The starting design is an 82-residue helical minibinder that lays its second and third helices across a mostly helical face of PecF, a bilin biosynthesis protein from Mastigocladus laminosus.

Target sequence: MIAARFTNSKQLISQLNCALSPADALCAIAAISDSETTEVAVISALLQLLSRHHHHSSVATAAVEVLVKLAPASVEPLLAAFRSCSDQGFQAWIIQALAMIGDAKAFDLLAEVVGTEVANHCQGNVRRIAARGLGKIGSTVKDREVTDRAIEKLHWALVTPQDWGLRYAAVVSLQEIATPQAHAVLSAAVAGESDWVVRSRMKKALEQIPAC

Starting binder: MKELQKIFLQVASEYKELAEKQDEMTREYFLDFLEEVEEIFKEESNNKEPVLGLIRNMLDDIEGFFGSDEIYEKYLKLIKKF

Co-folded model of the target and the binder:
Amino acid sequence: MIAARFTNSKQLISQLNCALSPADALCAIAAISDSETTEVAVISALLQLLSRHHHHSSVATAAVEVLVKLAPASVEPLLAAFRSCSDQGFQAWIIQALAMIGDAKAFDLLAEVVGTEVANHCQGNVRRIAARGLGKIGSTVKDREVTDRAIEKLHWALVTPQDWGLRYAAVVSLQEIATPQAHAVLSAAVAGESDWVVRSRMKKALEQIPAC
Amino acid sequence: MKELQKIFLQVASEYKELAEKQDEMTREYFLDFLEEVEEIFKEESNNKEPVLGLIRNMLDDIEGFFGSDEIYEKYLKLIKKF
Repeated sequence: MIAARFTNSKQLISQLNCALSPADALCAIAAISDSETTEVAVISALLQLLSRHHHHSSVATAAVEVLVKLAPASVEPLLAAFRSCSDQGFQAWIIQALAMIGDAKAFDLLAEVVGTEVANHCQGNVRRIAARGLGKIGSTVKDREVTDRAIEKLHWALVTPQDWGLRYAAVVSLQEIATPQAHAVLSAAVAGESDWVVRSRMKKALEQIPAC
Repeated sequence: MKELQKIFLQVASEYKELAEKQDEMTREYFLDFLEEVEEIFKEESNNKEPVLGLIRNMLDDIEGFFGSDEIYEKYLKLIKKF
């Protein structure tokens, strides 16, 4: 049993590629999760399965959870998949996975998604998810320059968009980063925030973040 | 004010029901937001403007993400008099 786990990548890829039904897809995803393999070929086959089945939410959720579990090995394949596809529904699931992982290699993509005016409505929540991902990167990375860049982009998301939900996500992310600069950005923005929920959340965040 | 509080509770109930129909990952996102909304309501329930804001934020999601124009229009009309 134990010895078989290190040589089954071809079997996993075949199972993924042959999965035609949602039930078969879930079985294949579970097999990858159980194997804990980080081979790029297996991760790429999982991403191809997600591309085919992302309209089935149970399949998409299971695939994303495994991609997150396999981080950091999954990060570069996720980035490559985003760049090579035009399916916005698939792209949204990729952003969800990258935001949940919070790996700094995804910083530029997540920041671009936050700053991009969404031309279609199926990506409406993806900007908010990307902003939460910047919060996770900025709170976990040891590189002050990356943290400062996250705060700068979240500052833009805090004060510029008309979407209250994106501004709300920015507040939560700045609180998660919890530096004096994050406090300063929030403090300066409170008076100009017209949405009661966002403004209330700003005040709550300010109580939790040290000023100095 | 009692009437507005009743409308809030009705919209929050509709929001919860719609959010729970979503896939697992999306469901958690919306239910976490609803918990924040309900926490604010506990503190601001007697203040007209915050309560109206909470209702509008929930209705934006009901229309824009959940796609329930019927629920959206119903409650938008009910809050206009406030």

On binder helix 2, M25 sits among target V64, W93, Q96 and M100, F33 rests on target W164 and Y168, and E36 forms salt bridges with target R201 and K204. Helix 3 runs from target W196 past W164 to N125. All structures and binding effects here, however believable, are computed rather than measured.

Each mutant is made from and compared with the reference, the best binder so far.

## D23N/M25Y/F33W

Q: Is D23N/M25Y/F33W neutral as far as predicted binding goes?

A: No, it is predicted to be highly detrimental. The mutant cannot be placed reliably on the target. Enlarging binder M25 and F33 may crowd two packing sites, but no single mutation can be blamed.

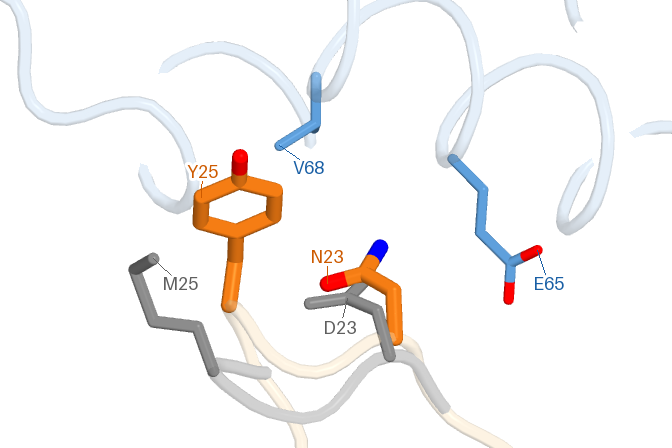
M25Y and D23N near target E65 and V68, with the old binder overlaid on the new pose, old side chains gray, new ones orange and target residues blue. Each close-up shows one of several predicted models, with close polar atoms joined by dashes; the text follows the consensus of the predictions, so the two can differ.

## I40W

Q: Is the I40W mutant expected to bind more tightly than the reference?

A: No, predicted binding is probably weaker. Isoleucine rests on target V197, whereas tryptophan reaches target S200, R201 and K204 and hydrogen-bonds to Y168. The binder shifts and its M25 leaves target M100, suggesting that the ring is too large for the original fit.

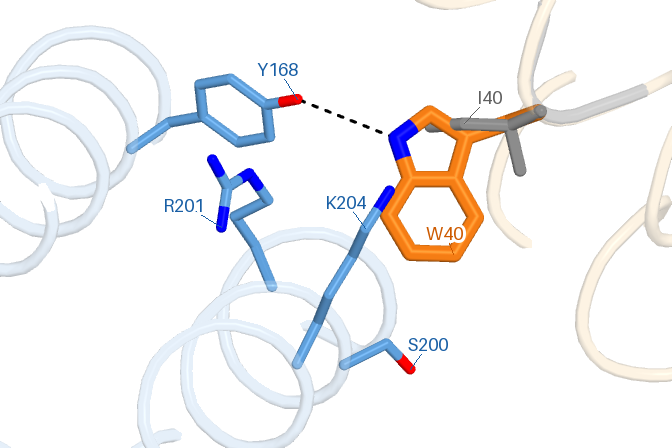
I40W, overlaid, with target Y168, S200, R201 and K204.

## P50Q

Q: Is P50Q likely to gain or lose affinity?

A: It probably loses predicted affinity. Both residues touch target W196, but the binder moves, bringing its M25 against target A99 and R132. These contacts do not explain a loss.

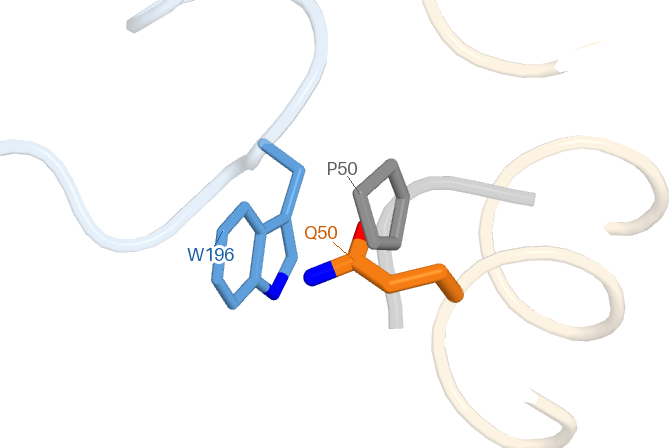
P50Q beside target W196.

## M25S/E36W/D60Y

Q: Is M25S/E36W/D60Y a neutral change for modelled binding?

A: No, it is predicted to be detrimental, and no dependable binding arrangement emerges. The mutations remove a well-packed methionine, a salt-bridging glutamate and the aspartate that hydrogen-bonds to target W164. Any could matter.

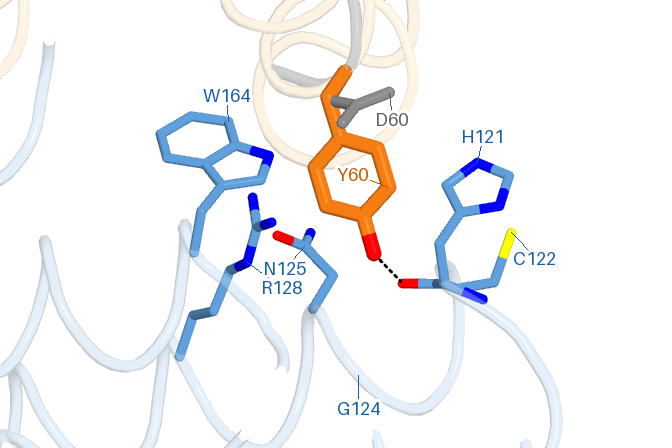
D60Y, overlaid, with target H121, N125, R128 and W164.

## P50A

Q: Is P50A predicted to tighten binding?

A: Yes, modelled binding is tighter, and this mutant becomes the reference. Alanine, like proline, lies against target W196, so the contacts offer no explanation. Its small size and preference for helices may suit the start of binder helix 3.

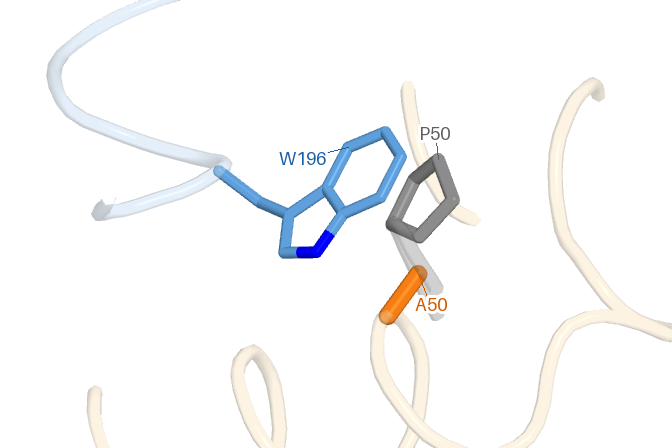
P50A beside target W196.

## E36Y/A50V/F65T

Q: Should we expect E36Y/A50V/F65T to gain or lose affinity?

A: Expect a loss. Binder Y36 lies against target R201 and K204 but gives up glutamate's salt bridge and hydrogen bond. Binder V50 still meets target W196, and binder T65 gains a hydrogen bond to target R128. Their effects cannot be separated.

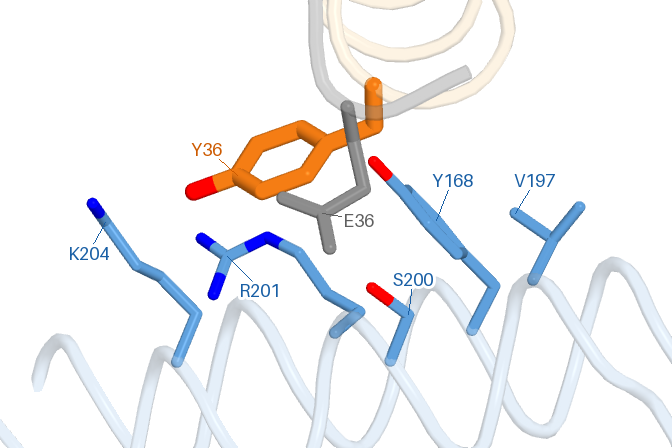
E36Y with target Y168, S200, R201 and K204.

## E49M/N57E/D60M

Q: Is E49M/N57E/D60M neutral for predicted binding?

A: No, the computed loss is large, and the binder's placement becomes uncertain. In the reference, binder N57 and D60 both touch target W164 and hydrogen-bond to target D195 and W164, respectively. Disturbing that arrangement is a plausible cause.

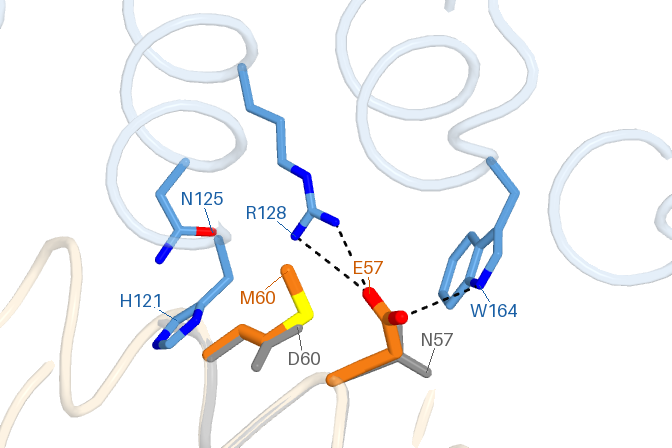
N57E and D60M, overlaid, with target H121, N125, R128 and W164.

## Q10E/F33M/F65D

Q: Is Q10E/F33M/F65D expected to bind more tightly than the reference?

A: No, modelled binding is weaker. Binder M33 keeps target W164 and Y168 but loses V197, while binder M25 loses target M100. A new salt bridge from binder D65 to target R128 apparently does not compensate. Binder position 10 makes no lasting contact either way.

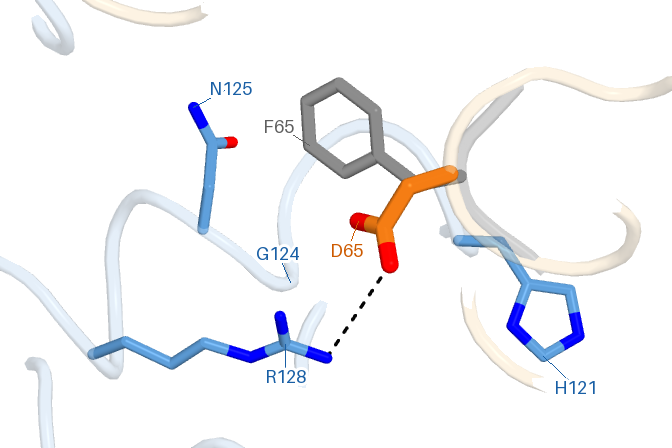
F65D, overlaid, with target H121, G124, N125 and R128.

## V37M/I40W/E49W

Q: Is V37M/I40W/E49W likely to gain or lose affinity?

A: It is predicted to lose a great deal, with no trustworthy bound structure. Binder V37 and I40 both sit on target V197 in the reference. Larger replacements may not fit, as I40W alone also hints.

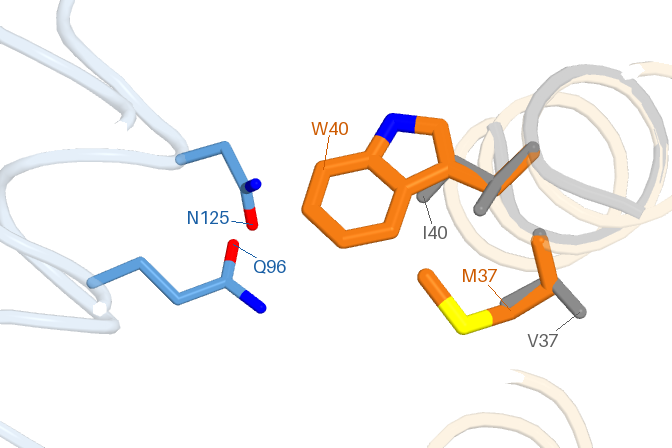
I40W and V37M, overlaid, with target Q96 and N125.

## D23P/F33I/E36T

Q: Is D23P/F33I/E36T neutral as far as predicted binding goes?

A: No, it is predicted to be highly beneficial, and all three mutations enter the reference. In the binder's loop, position 23 trades target T61 for W93. Binder I33 keeps target W164 and Y168, adding a backbone hydrogen bond to the latter. Binder T36 gives up the salt bridge to target K204 but hydrogen-bonds to target Y168 and touches V197.

Elsewhere, binder M25 gains target A99 and R132, and binder T26 hydrogen-bonds to target Q96. Smaller side chains may let helix 2 settle around target Y168, though the credit belongs to the set.

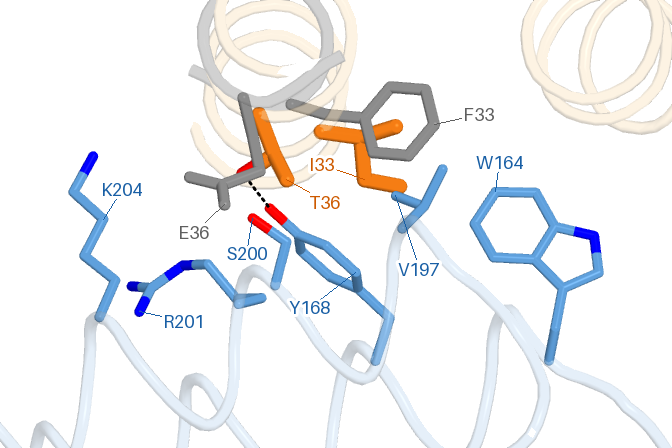
E36T and F33I with target W164, Y168, V197 and K204.

## Y29L/I40V/G53S

Q: Is Y29L/I40V/G53S predicted to tighten binding?

A: No, modelled binding is essentially unchanged, and the reference stays. Binder L29 gives up tyrosine's hydrogen bond to the target G165 backbone but gains target Y168. The binder's shorter V40 loses target V197 and S200, while its S53 grazes target W196. Gains and losses may cancel.

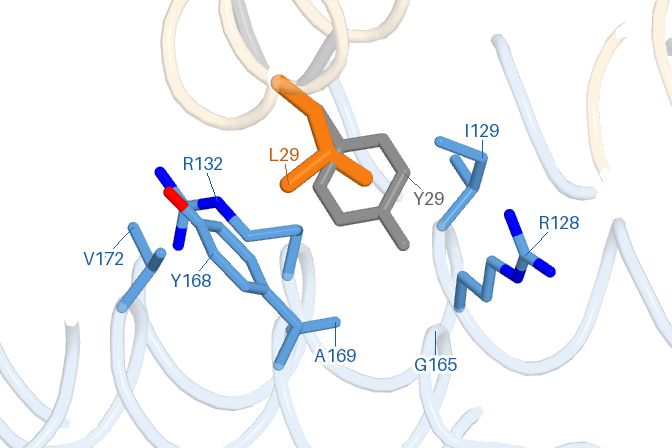
Y29L with target R132, G165, Y168 and A169.

## Y29Q/D32L/T36Y

Q: Should we expect Y29Q/D32L/T36Y to gain or lose affinity?

A: Expect a large loss. Binder Q29 hardly reaches the target, and binder L32 lacks aspartate's hydrogen bonds to target Y168 and salt bridge to R201. Binder Y36 also leaves target Y168, for S200, R201 and K204, and the binder shifts. Releasing that target tyrosine plausibly contributes.

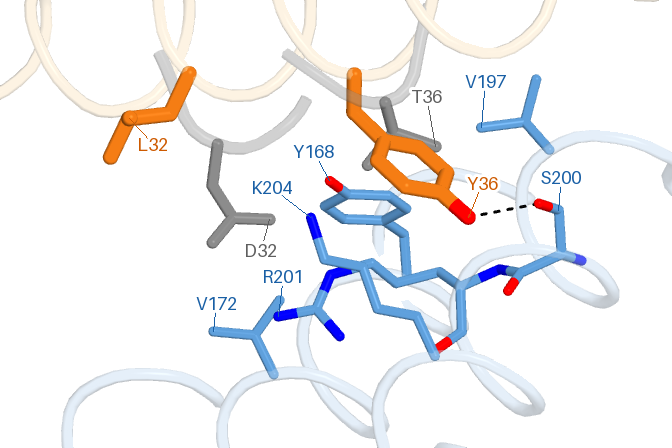
T36Y and D32L with target Y168, S200, R201 and K204.

## P23G/G64N/F65D

Q: Is P23G/G64N/F65D a neutral change for modelled binding?

A: Yes, it is predicted to be about neutral, and it is not kept. Binder G23 loses target W93, and binder N64 loses a backbone hydrogen bond to target N125. Binder D65 may compensate by hydrogen-bonding to the target N125 backbone and pairing with target R128.

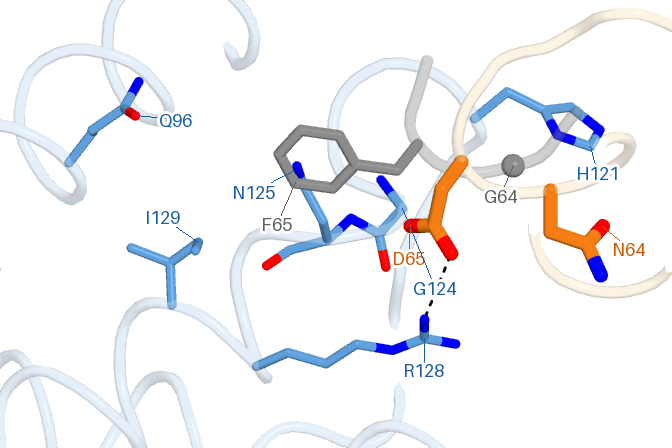
F65D and G64N with target H121, G124, N125 and R128.

## T26Y/D32Y/F65I

Q: Is T26Y/D32Y/F65I expected to bind more tightly than the reference?

A: No, predicted binding is far weaker. Binder Y26 loses the hydrogen bond to target Q96, binder Y32 only brushes target Y168 and R201, and binder I65 trades target N125 for R128. The tyrosines seem poor substitutes for short polar side chains.

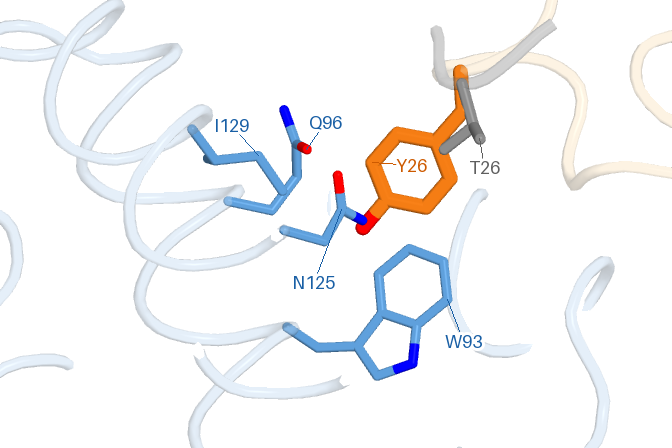
T26Y, overlaid, with target W93, Q96, N125 and I129.

## T26G/I33L/N47D

Q: Is T26G/I33L/N47D likely to gain or lose affinity?

A: It is predicted to lose affinity. Binder L33 keeps isoleucine's contacts, and binder loop position 47 is peripheral. Suspicion falls, without proof, on T26G, which removes the hydrogen bond to target Q96 and may loosen helix 2.

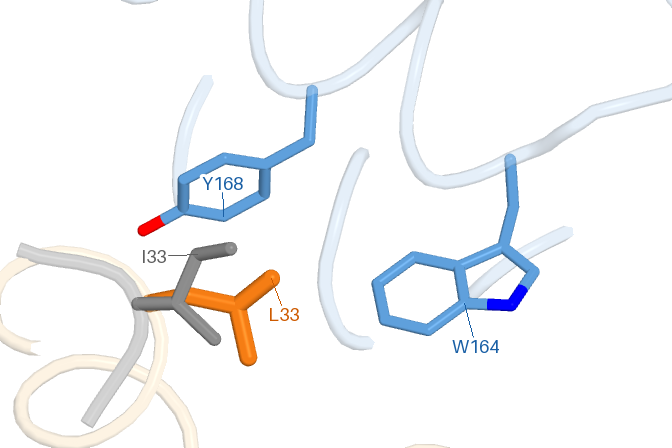
I33L with target W164 and Y168.

## E24G

Q: Is E24G neutral for predicted binding?

A: Yes, computed binding is about the same, and the reference stays. This binder loop position only skims target M100 with either residue, so there seems little to lose.

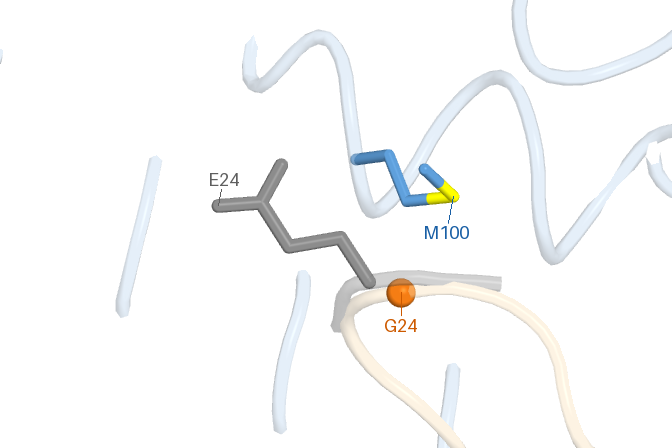
E24G beside target M100.

## E24G/Y29L/G53S

Q: Is E24G/Y29L/G53S predicted to tighten binding?

A: Yes, modelled binding is slightly tighter, and this mutant becomes the reference. Binder L29 loses the hydrogen bond to target G165 but adds Y168 to its target partners R128, R132 and A169. Binder S53 now rests on target W196, while binder G24 stays marginal. The neutral Y29L/I40V/G53S mutant shares two of these mutations, so keeping binder I40, adding E24G or both may make the difference.

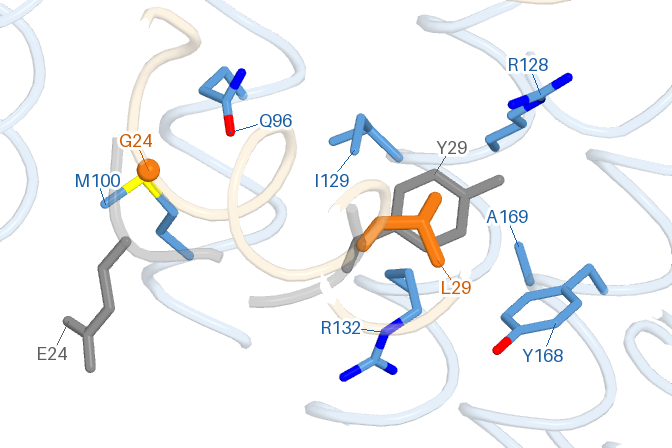
Y29L and E24G with target M100, R128, R132, Y168 and A169.

## G24A/L29Y/T36E

Q: Should we expect G24A/L29Y/T36E to gain or lose affinity?

A: Expect a loss. Binder A24 touches target M100, and binder Y29 regains target G165 but leaves Y168. Binder E36 recovers the salt bridge to target K204 but loses threonine's hydrogen bond to target Y168. Contacts around that tyrosine may be worth more than those restored.

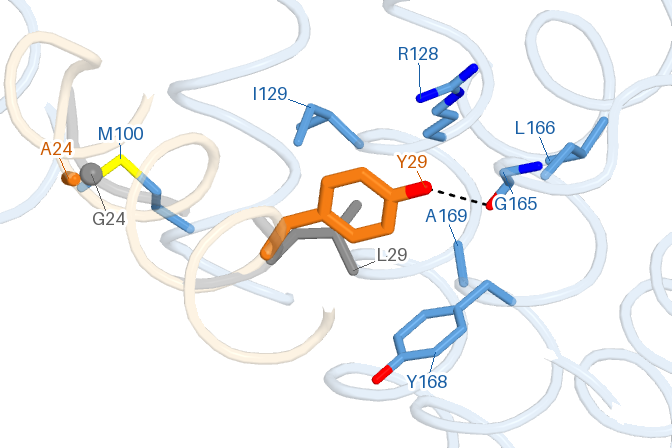
L29Y and G24A with target M100, R128, G165, Y168 and A169.

## What the predictions favor

The best design carries D23P/E24G/Y29L/F33I/E36T/P50A/G53S and is predicted to bind far better than the start.

Final binder: MKELQKIFLQVASEYKELAEKQPGMTRELFLDILETVEEIFKEESNNKEAVLSLIRNMLDDIEGFFGSDEIYEKYLKLIKKF

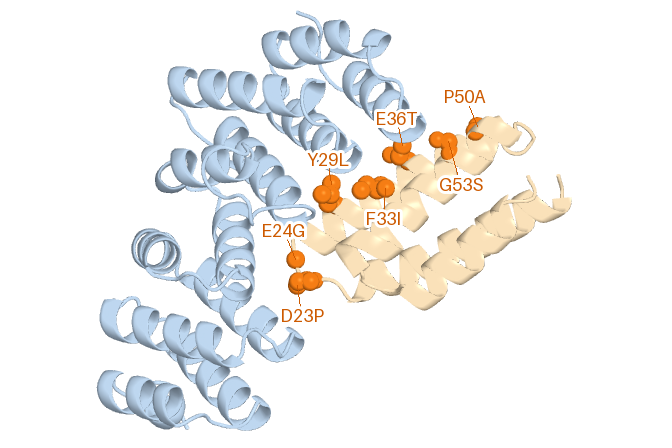
The final complex, with the target pale blue, the binder pale orange and side chains that differ from the start as orange spheres.

The predictions favor surrounding target Y168 with compact binder side chains: nonpolar L29 and I33, acidic D32 and hydrogen-bonding T36. Nearby, binder M25 supplies flexible nonpolar packing on target A99 and M100, and binder T26 offers a short polar partner for target Q96.

Around target W196 and V197, they favor the binder's medium aliphatic V37 and I40 and small A50 and S53. Binder N57 and D60 provide hydrogen bonds to target D195 and W164, and binder D61 pairs with target R128.

They disfavor mutants with bulky aromatics at binder positions 25, 26, 32, 36 or 40, and those that strip out the short polar contacts at 26, 32, 57 and 60. An added salt bridge does not guarantee a gain. Most of these preferences come from combined mutations, with only P50A showing a predicted benefit on its own.